Side-chain swaps in a minibinder against Legionella 6,7-dimethyl-8-ribityllumazine synthase

The target is 6,7-dimethyl-8-ribityllumazine synthase from Legionella.

Target sequence: MKHIKVSPNEVVHSFPIAIVVSRFNDAVTQELQKGAIERLKERGFTSQDITVIEVPGAVEIPLIVKQVALSGDVKVIIAQGAVIRGDTSHYDYVCEQVSNGCQRVALDHNIPVIFGILTTENEEQAWDRLGGSHGHKGRDAADCAIEMYQIRQQLEQLYKL

Starting binder sequence: NPFGLNPEQYKQFIRIVRQGLRFIAHAIRQVSKSNLSDEQKAGVVEVEVRQAARAIEQFLKEQ

Folding the sequences together gives this model.
Amino acid sequence: MKHIKVSPNEVVHSFPIAIVVSRFNDAVTQELQKGAIERLKERGFTSQDITVIEVPGAVEIPLIVKQVALSGDVKVIIAQGAVIRGDTSHYDYVCEQVSNGCQRVALDHNIPVIFGILTTENEEQAWDRLGGSHGHKGRDAADCAIEMYQIRQQLEQLYKL
Amino acid sequence: NPFGLNPEQYKQFIRIVRQGLRFIAHAIRQVSKSNLSDEQKAGVVEVEVRQAARAIEQFLKEQ
Repeated sequence: MKHIKVSPNEVVHSFPIAIVVSRFNDAVTQELQKGAIERLKERGFTSQDITVIEVPGAVEIPLIVKQVALSGDVKVIIAQGAVIRGDTSHYDYVCEQVSNGCQRVALDHNIPVIFGILTTENEEQAWDRLGGSHGHKGRDAADCAIEMYQIRQQLEQLYKL
Repeated sequence: NPFGLNPEQYKQFIRIVRQGLRFIAHAIRQVSKSNLSDEQKAGVVEVEVRQAARAIEQFLKEQ
């Protein structure tokens, strides 16, 4: 039996990574971005490894994620944004477009796209996930990106694809 | 033009080769700074070499 498991405290080699982050709800998305970048640097990444692309809103994320995937310049993409329910039914359509679009890029282009977009009923719930009672989703996205890269590295070695 | 590529195809070919070489060089530099075993370092670099080769092969197949 072969069991691919990434050690949680293993020092990893860095790799080229992109962050596509929306500006809408900028206080929240700036904290998402900060958490991801800080965690990547704690794990041995430098600024030369990290590319940040800012887009106007969450709905613009999947198109730019696709363009980054097509470039072939990075190993993993982190998608970051905040969609907070307002007084219209727009929220559900935005969440579906963004999640489906990001997943489609990942599967179509065989590249990890880490879904680090907050979709919450209100701003308080968003802040609970940015260092509050529910951890920090920006930092979690960085750890997920590293783990996915390592899993895929090990799969390539195992199957010699 | 050893593969019969038109100018746009050749430009894309060179881009793919350059990207592969950049990933390989980056991996070598990073594992050299690590405390990985020699076998582990070779494994990391070999994955990048295989990925680069596959990208080139896929591009040529699609032309």

All structures and binding effects described here are computed predictions, not experimental findings.

Design 1. The binder swaps are R15K in helix 1 and V44S in helix 2. Arg15 rests against target Ser71 and hydrogen-bonds to its backbone, while Val44 touches target His13. The design underperforms in silico against the parent sequence, meaning the best so far, here the starting binder. No reliable bound arrangement emerges. Serine may give His13 too little nonpolar cover, but either swap could be responsible.

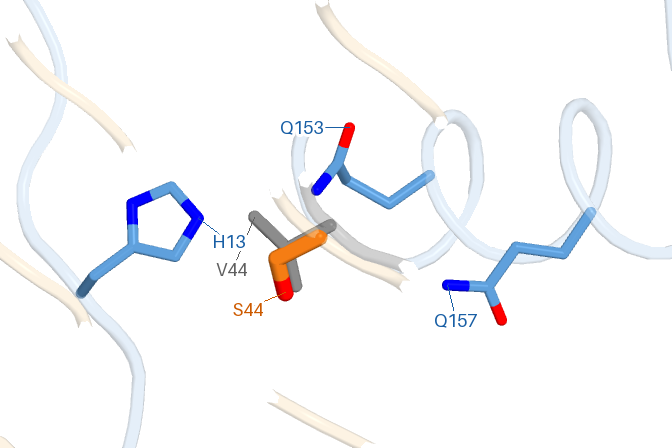
V44S is shown with the old side chain in gray, the new one in orange, and target His13, Gln153 and Gln157 in blue. Throughout, dashed lines are the polar contacts of just the one model drawn; the text follows the consensus of the predictions, so the two can differ.

Design 2. F23A removes a helix 1 ring lying against target Pro16 and Gly72 through Lys75. R54Y replaces a helix 2 arginine that forms a salt bridge with target Glu156 and a hydrogen bond to the Leu161 backbone. The pair is predicted to be severely damaging. The binder cannot be placed with confidence, plausibly because it gives up a broad packing surface and a charge pair together.

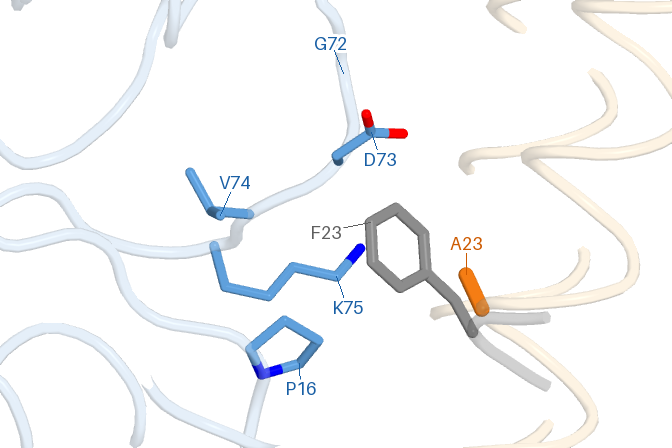
F23A appears beside target Pro16 and Gly72 through Lys75.

Design 3. H26Y changes a helix 1 histidine that hydrogen-bonds to target Asp49, and L36Y changes a loop leucine with no lasting target contact. The result is expected to be a stronger binder and becomes the parent sequence. Tyr26 keeps the Asp49 bond and also lies against target Phe15 and Pro16. Tyr36 meets target His13, hydrogen-bonding to both its backbone and side chain. Tyrosine's combination of a broad ring and a polar tip probably suits these sites, though neither swap is tested alone.

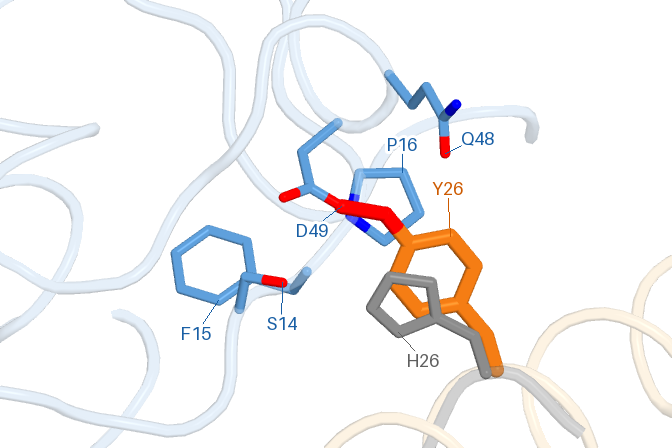
H26Y is drawn with target Phe15, Pro16 and Asp49.

Design 4. R22Y and V31Q in helix 1 accompany Y36T in the loop. Arg22 has a salt bridge to target Asp73 and a hydrogen bond to its backbone, while Val31 and Tyr36 both engage target His13. This design is far inferior by the score. Tyr22 leans on target Pro16 instead, Gln31 only grazes His13, and Thr36 has no consistent partner. The loosened hold on His13 is a likely cause, possibly compounded by losing the Asp73 charge pair.

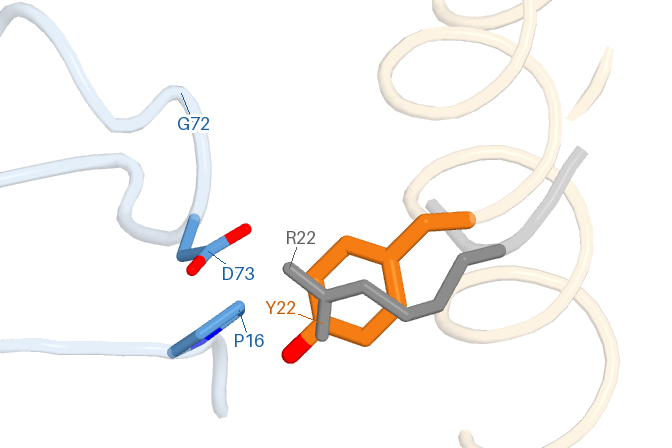
R22Y is shown near target Pro16, Gly72 and Asp73.

Design 5. Q19T alters a helix 1 glutamine that bonds to the target's Ser71 backbone and touches Gly72. E48W replaces a helix 2 glutamate that pairs with target Lys75 and hydrogen-bonds to Gln153. Together they are predicted to be strongly deleterious, and the modelled complex is uncertain. Tryptophan cannot supply the negative charge and may crowd the site, while threonine may fall short of the target backbone.

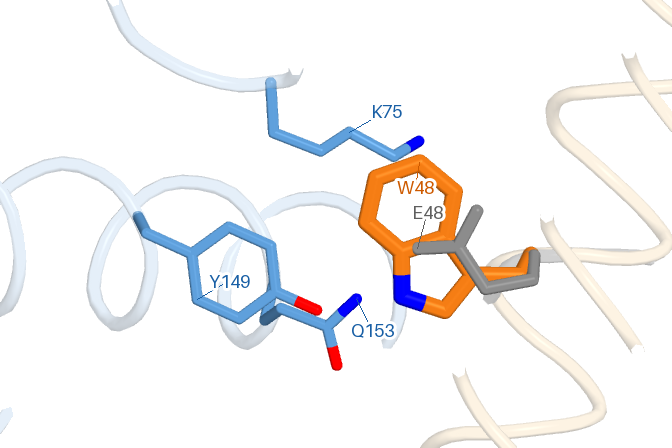
E48W, laid onto the earlier design's pose, is shown with target Lys75, Tyr149 and Gln153.

Design 6. R15A and R50V shorten two binder arginines. Arg15 bonds to the target's Ser71 backbone, and Arg50, in helix 2, bonds to the target's Glu156 backbone and touches Lys160. A weaker binder is expected. Ala15 loses steady contact, Val50 merely brushes target Leu161, and binder Gln19 also lets go of Ser71. Short nonpolar side chains seem unable to reach these partners, and the losses may add up.

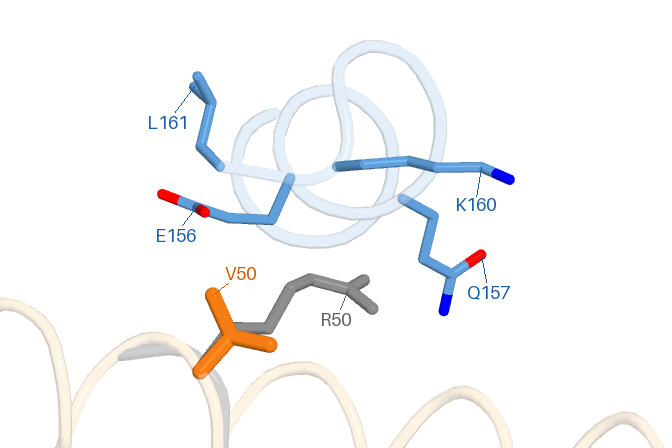
R50V appears with target Glu156, Lys160 and Leu161.

Design 7. V31A trims a valine that touches target His13, and N35E puts a charge on a loop position without a regular partner. The design is inferior by the score. Ala31 scarcely reaches His13, Glu35 makes only marginal contact with target Asn9, and binder Tyr36 loses its bond to the His13 backbone. Val31 may help seat His13 against Tyr36, although the new glutamate could also disturb the loop.

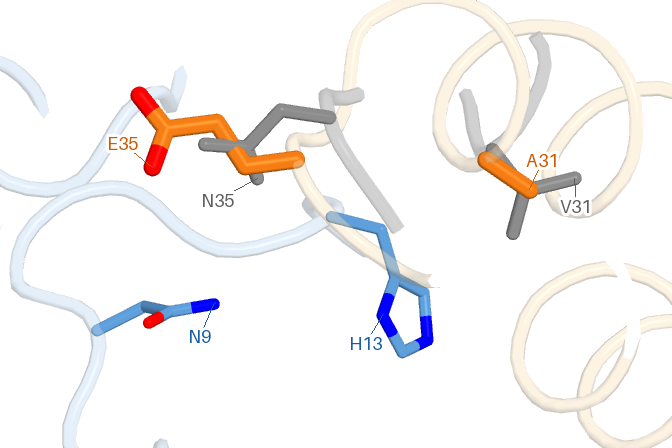
V31A and N35E are drawn with target Asn9 and His13.

Design 8. Y36M, V44Y and V47R come together. Binder Tyr36 and Val44 contact target His13, while Val47 in helix 2 sits against target Gln153, Glu156 and Gln157. The combination underperforms heavily in silico and yields no dependable placement. Methionine lacks tyrosine's hydrogen-bonding hydroxyl, and the two much larger replacements for valine may not fit where helix 2 approaches the target.

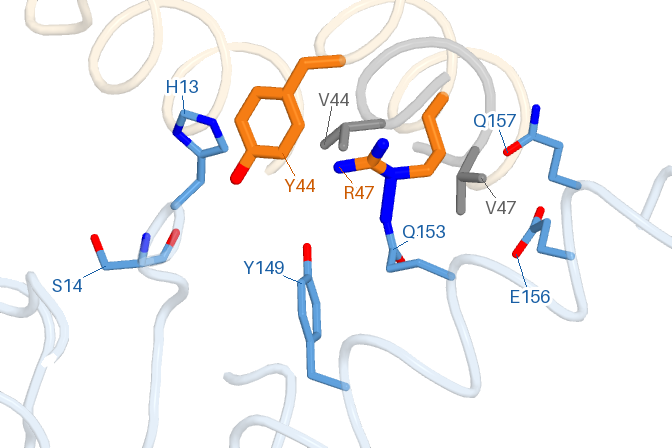
V47R and V44Y are shown among target His13, Gln153, Glu156 and Gln157.

Design 9. Q19L and V44L put leucine in place of the glutamine contacting target Ser71 and Gly72 and the valine touching target His13. A much weaker binder is expected. The model settles on no clear binding mode, so the reason is conjectural: Leu19 has no side-chain donor for a polar patch, and Leu44 may be too long for its space.

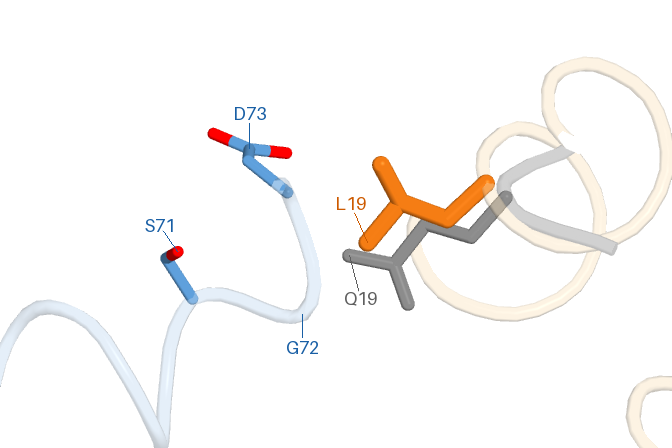
Q19L appears beside target Ser71, Gly72 and Asp73.

Design 10. R15N and F23V both fall in helix 1, where Arg15 bonds to the target's Ser71 backbone and Phe23 covers target Pro16 and Gly72 through Lys75. The swaps are predicted to be highly damaging. Asn15 finds no stable partner, and Val23 just skims Gly72 and Lys75. Valine probably leaves this surface underfilled, and its branching near the backbone is also less favorable in a helix.

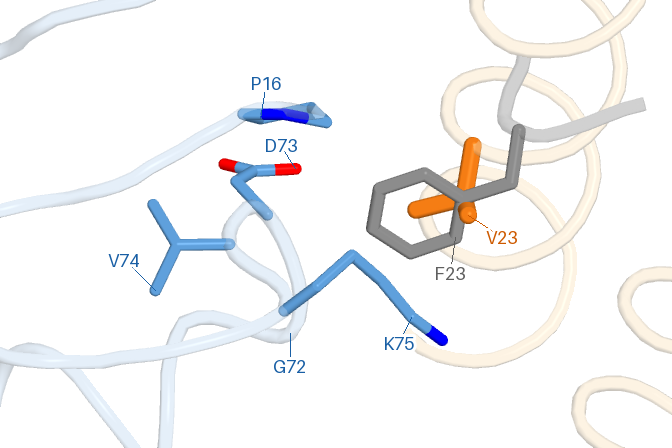
F23V is drawn against target Pro16 and Gly72 through Lys75.

Design 11. F23L replaces the same ring over target Pro16 and Gly72 through Lys75, while E48Q neutralizes the glutamate that engages target Lys75 and Gln153. By the score, the design is greatly inferior. Its position on the target is unresolved. Glutamine preserves glutamate's size but cannot form a salt bridge, so lost charge is one candidate cause and reduced packing at position 23 another.

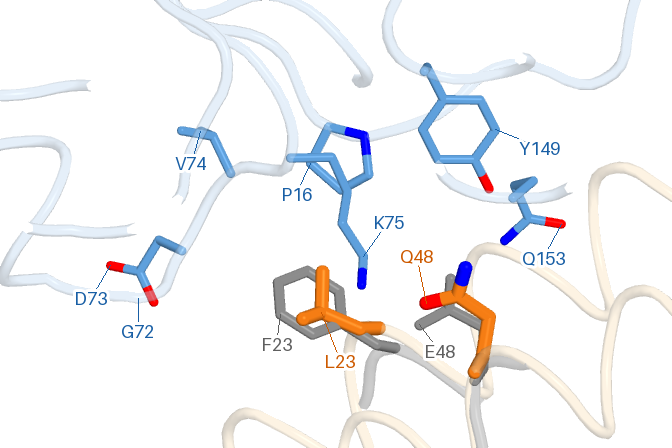
F23L and E48Q, laid onto the earlier design's pose, appear with target Pro16, Asp73, Lys75 and Gln153.

Design 12. F23L is now paired with R50K. Phe23 covers the target patch around Pro16 and Lys75, and Arg50 contacts target Glu156 and Lys160. The effect is predicted to be about neutral, and the parent sequence stays. Leu23 retains only Lys75, Lys50 lightly brushes the target's C-terminal end, and binder Arg15 loses its Ser71 bond. Leucine thus appears adequate here, which points toward E48Q as the main liability in design 11.

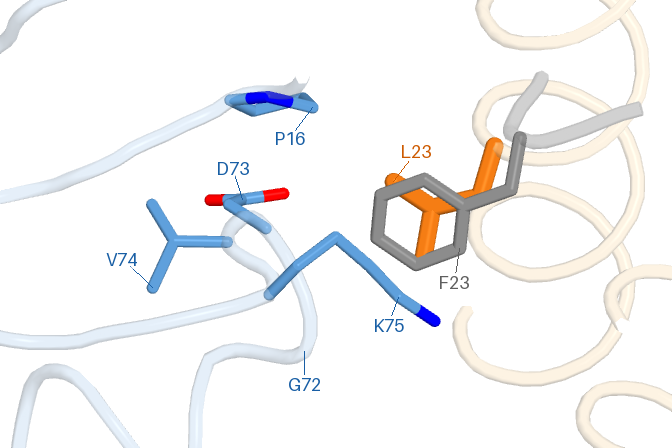
F23L is shown with target Pro16 and Gly72 through Lys75.

Design 13. Q19N shortens the glutamine at target Ser71 and Gly72, and V47I enlarges the valine against target Gln153, Glu156 and Gln157. The design underperforms in silico. Asn19 keeps the Ser71 bond but leaves Gly72, and Ile47 leaves Gln157. Elsewhere, binder Val31 parts from target His13 and binder Glu48 loses its Gln153 bond. These scattered losses suggest that small changes in length can shift how the whole binder sits.

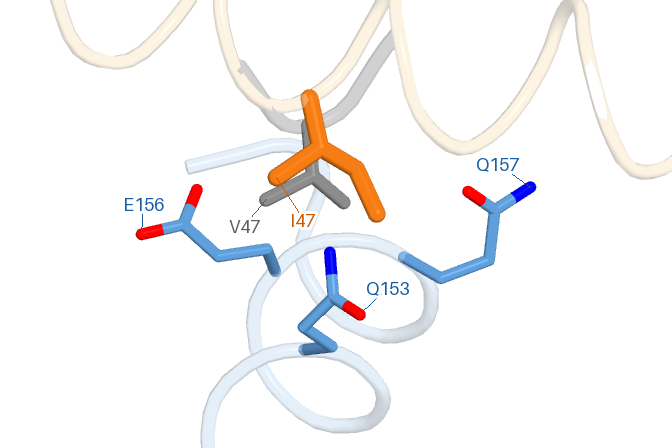
V47I appears against target Gln153, Glu156 and Gln157.

Design 14. Y26I replaces the tyrosine contacting target Phe15, Pro16 and Asp49, and R50L replaces the arginine at target Glu156 and Lys160. The prediction is strongly deleterious, with no trustworthy complex to inspect. Neither new side chain can hydrogen-bond, and isoleucine lacks the flat ring, so purely aliphatic groups may be a poor match for these partly polar sites.

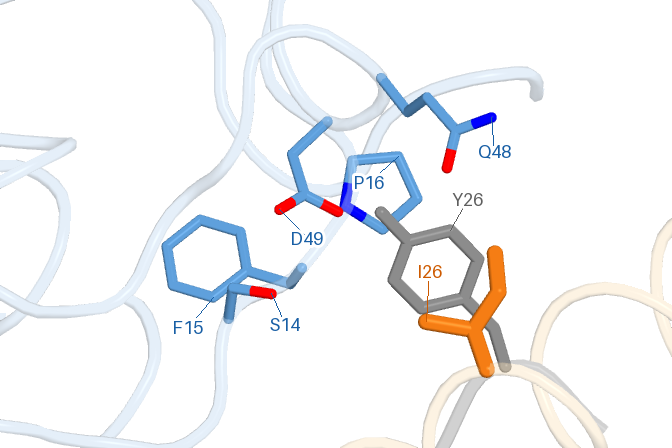
Y26I is drawn near target Phe15, Pro16 and Asp49.

Design 15. Q30A shortens a helix 1 glutamine that touches target His13 and hydrogen-bonds to Ser14. S34T adds a methyl group to a loop serine with no persistent contact. The design outperforms the parent sequence in silico and takes its place. Ala30 nestles against His13 and Ser14, and Thr34 joins the packing around His13, although binder Glu48 loses its bond to target Gln153. A closer fit around the histidine may outweigh the lost hydrogen bonds, but the swaps' separate contributions are unknown.

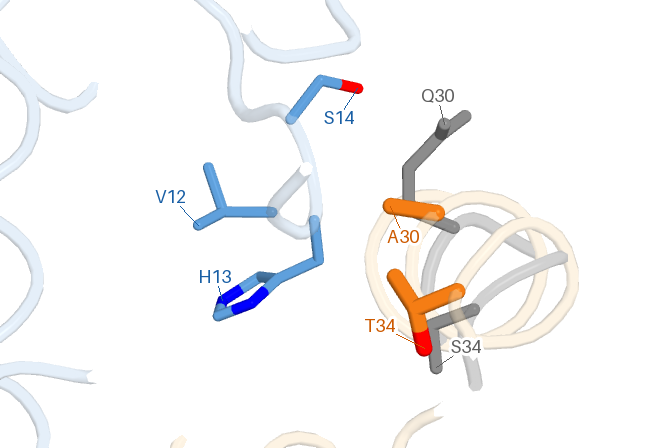
Q30A and S34T are shown with target Val12, His13 and Ser14.

Design 16. The swaps are Y26W, Y36N and R54F. Tyr26 contacts target Phe15, Pro16 and Asp49, Tyr36 contacts target Val12 and His13, and Arg54 holds target Glu156 and Leu161. This is expected to be a far weaker binder, and no convincing docked structure results. Tryptophan may be too bulky, asparagine too short, or the missing salt bridge too costly; the three cannot be separated.

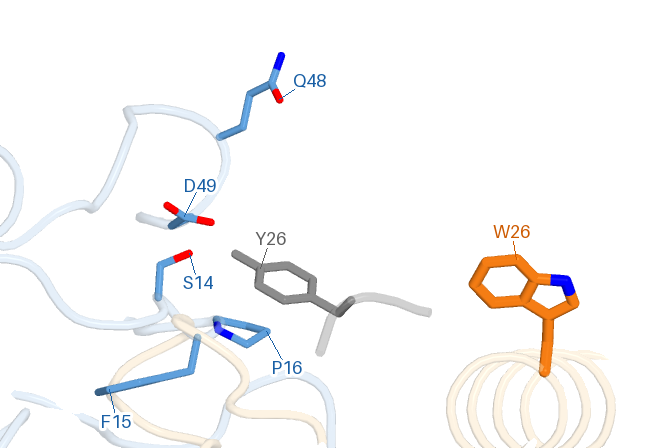
Y26W, laid onto the earlier design's pose, appears with target Phe15, Pro16 and Asp49.

Design 17. Q19R and R22Y in helix 1 join G43A in helix 2. Gln19 contacts target Ser71 and Gly72, Arg22 pairs with target Asp73, and the Gly43 backbone bonds to target Gln157. The set is predicted to be beneficial and is carried forward. Arg19 takes over the Asp73 salt bridge, Tyr22 rests on that aspartate, and Ala43 hardly meets Gln157. Binder Glu48 regains target Gln153, while binder Arg15 loses its Ser71 bond. Unlike in design 4, R22Y comes with a replacement charge and unaltered residues around target His13, which may explain the difference.

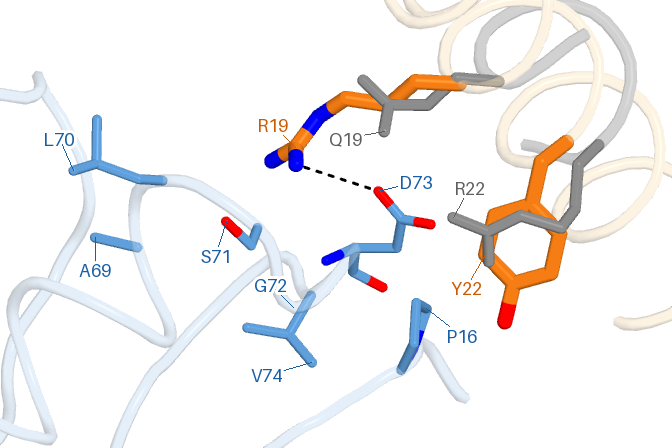
Q19R and R22Y are drawn with target Pro16 and Ala69 through Val74.

Design 18. V31T and Y36L change two binder residues that contact target His13, and R50Y changes the arginine lying against target Lys160. The design is far inferior by the score and is not kept. Thr31 still touches His13, but Leu36 barely does, and Tyr50 only grazes target Leu161. Binder Tyr22 leaves target Asp73, while binder Arg19 gains target Ser71 and Gly72, and binder Phe23 also reaches Gly72. These gains apparently cannot offset the losses, of which Tyr36's hydrogen bonds may matter most.

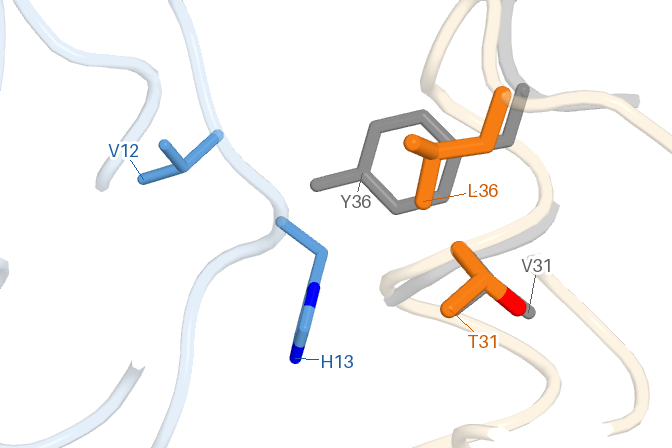
Y36L and V31T appear beside target Val12 and His13.

The best overall is design 17, which carries Q19R, R22Y, H26Y, Q30A, S34T, L36Y and G43A. It far outperforms the starting binder in silico, and its interface is predicted with confidence.

Final binder sequence: NPFGLNPEQYKQFIRIVRRGLYFIAYAIRAVSKTNYSDEQKAAVVEVEVRQAARAIEQFLKEQ

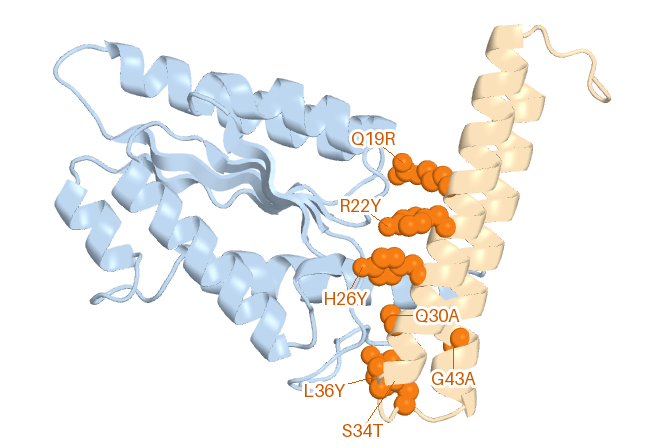
The whole final complex shows the target in pale blue and the binder in pale orange, with side chains that differ from the start as orange spheres.

The predictions favor a binder that surrounds target His13, with tyrosine at position 36 for hydrogen bonds and packing, and compact side chains at 30, 31, 34 and 44. Tyrosine is also favored at 26, where it spans target Phe15, Pro16 and Asp49. Every design that replaces either tyrosine fares much worse, though always alongside other swaps.

At the target's Asp73 to Lys75 loop, the predictions favor complementary charges around a sizeable hydrophobic residue. On the binder, that means arginine at 19 or 22 for Asp73, glutamate at 48 for Lys75, and phenylalanine at 23, where leucine can be tolerated but designs with alanine or valine do poorly. Hydrogen bonds to target Ser71 appear dispensable.

Along the target's C-terminal helix and tail, the favored binder keeps a small Val47, Gln51 bonding to target Lys75 and Glu156, Arg54 pairing with Glu156, and a long positive side chain at 50. With the caution that no swap is tested singly, the predictions argue against enlarging the valines at 44 and 47, removing the charges at 48, 50 and 54, or loosening the packing around target His13.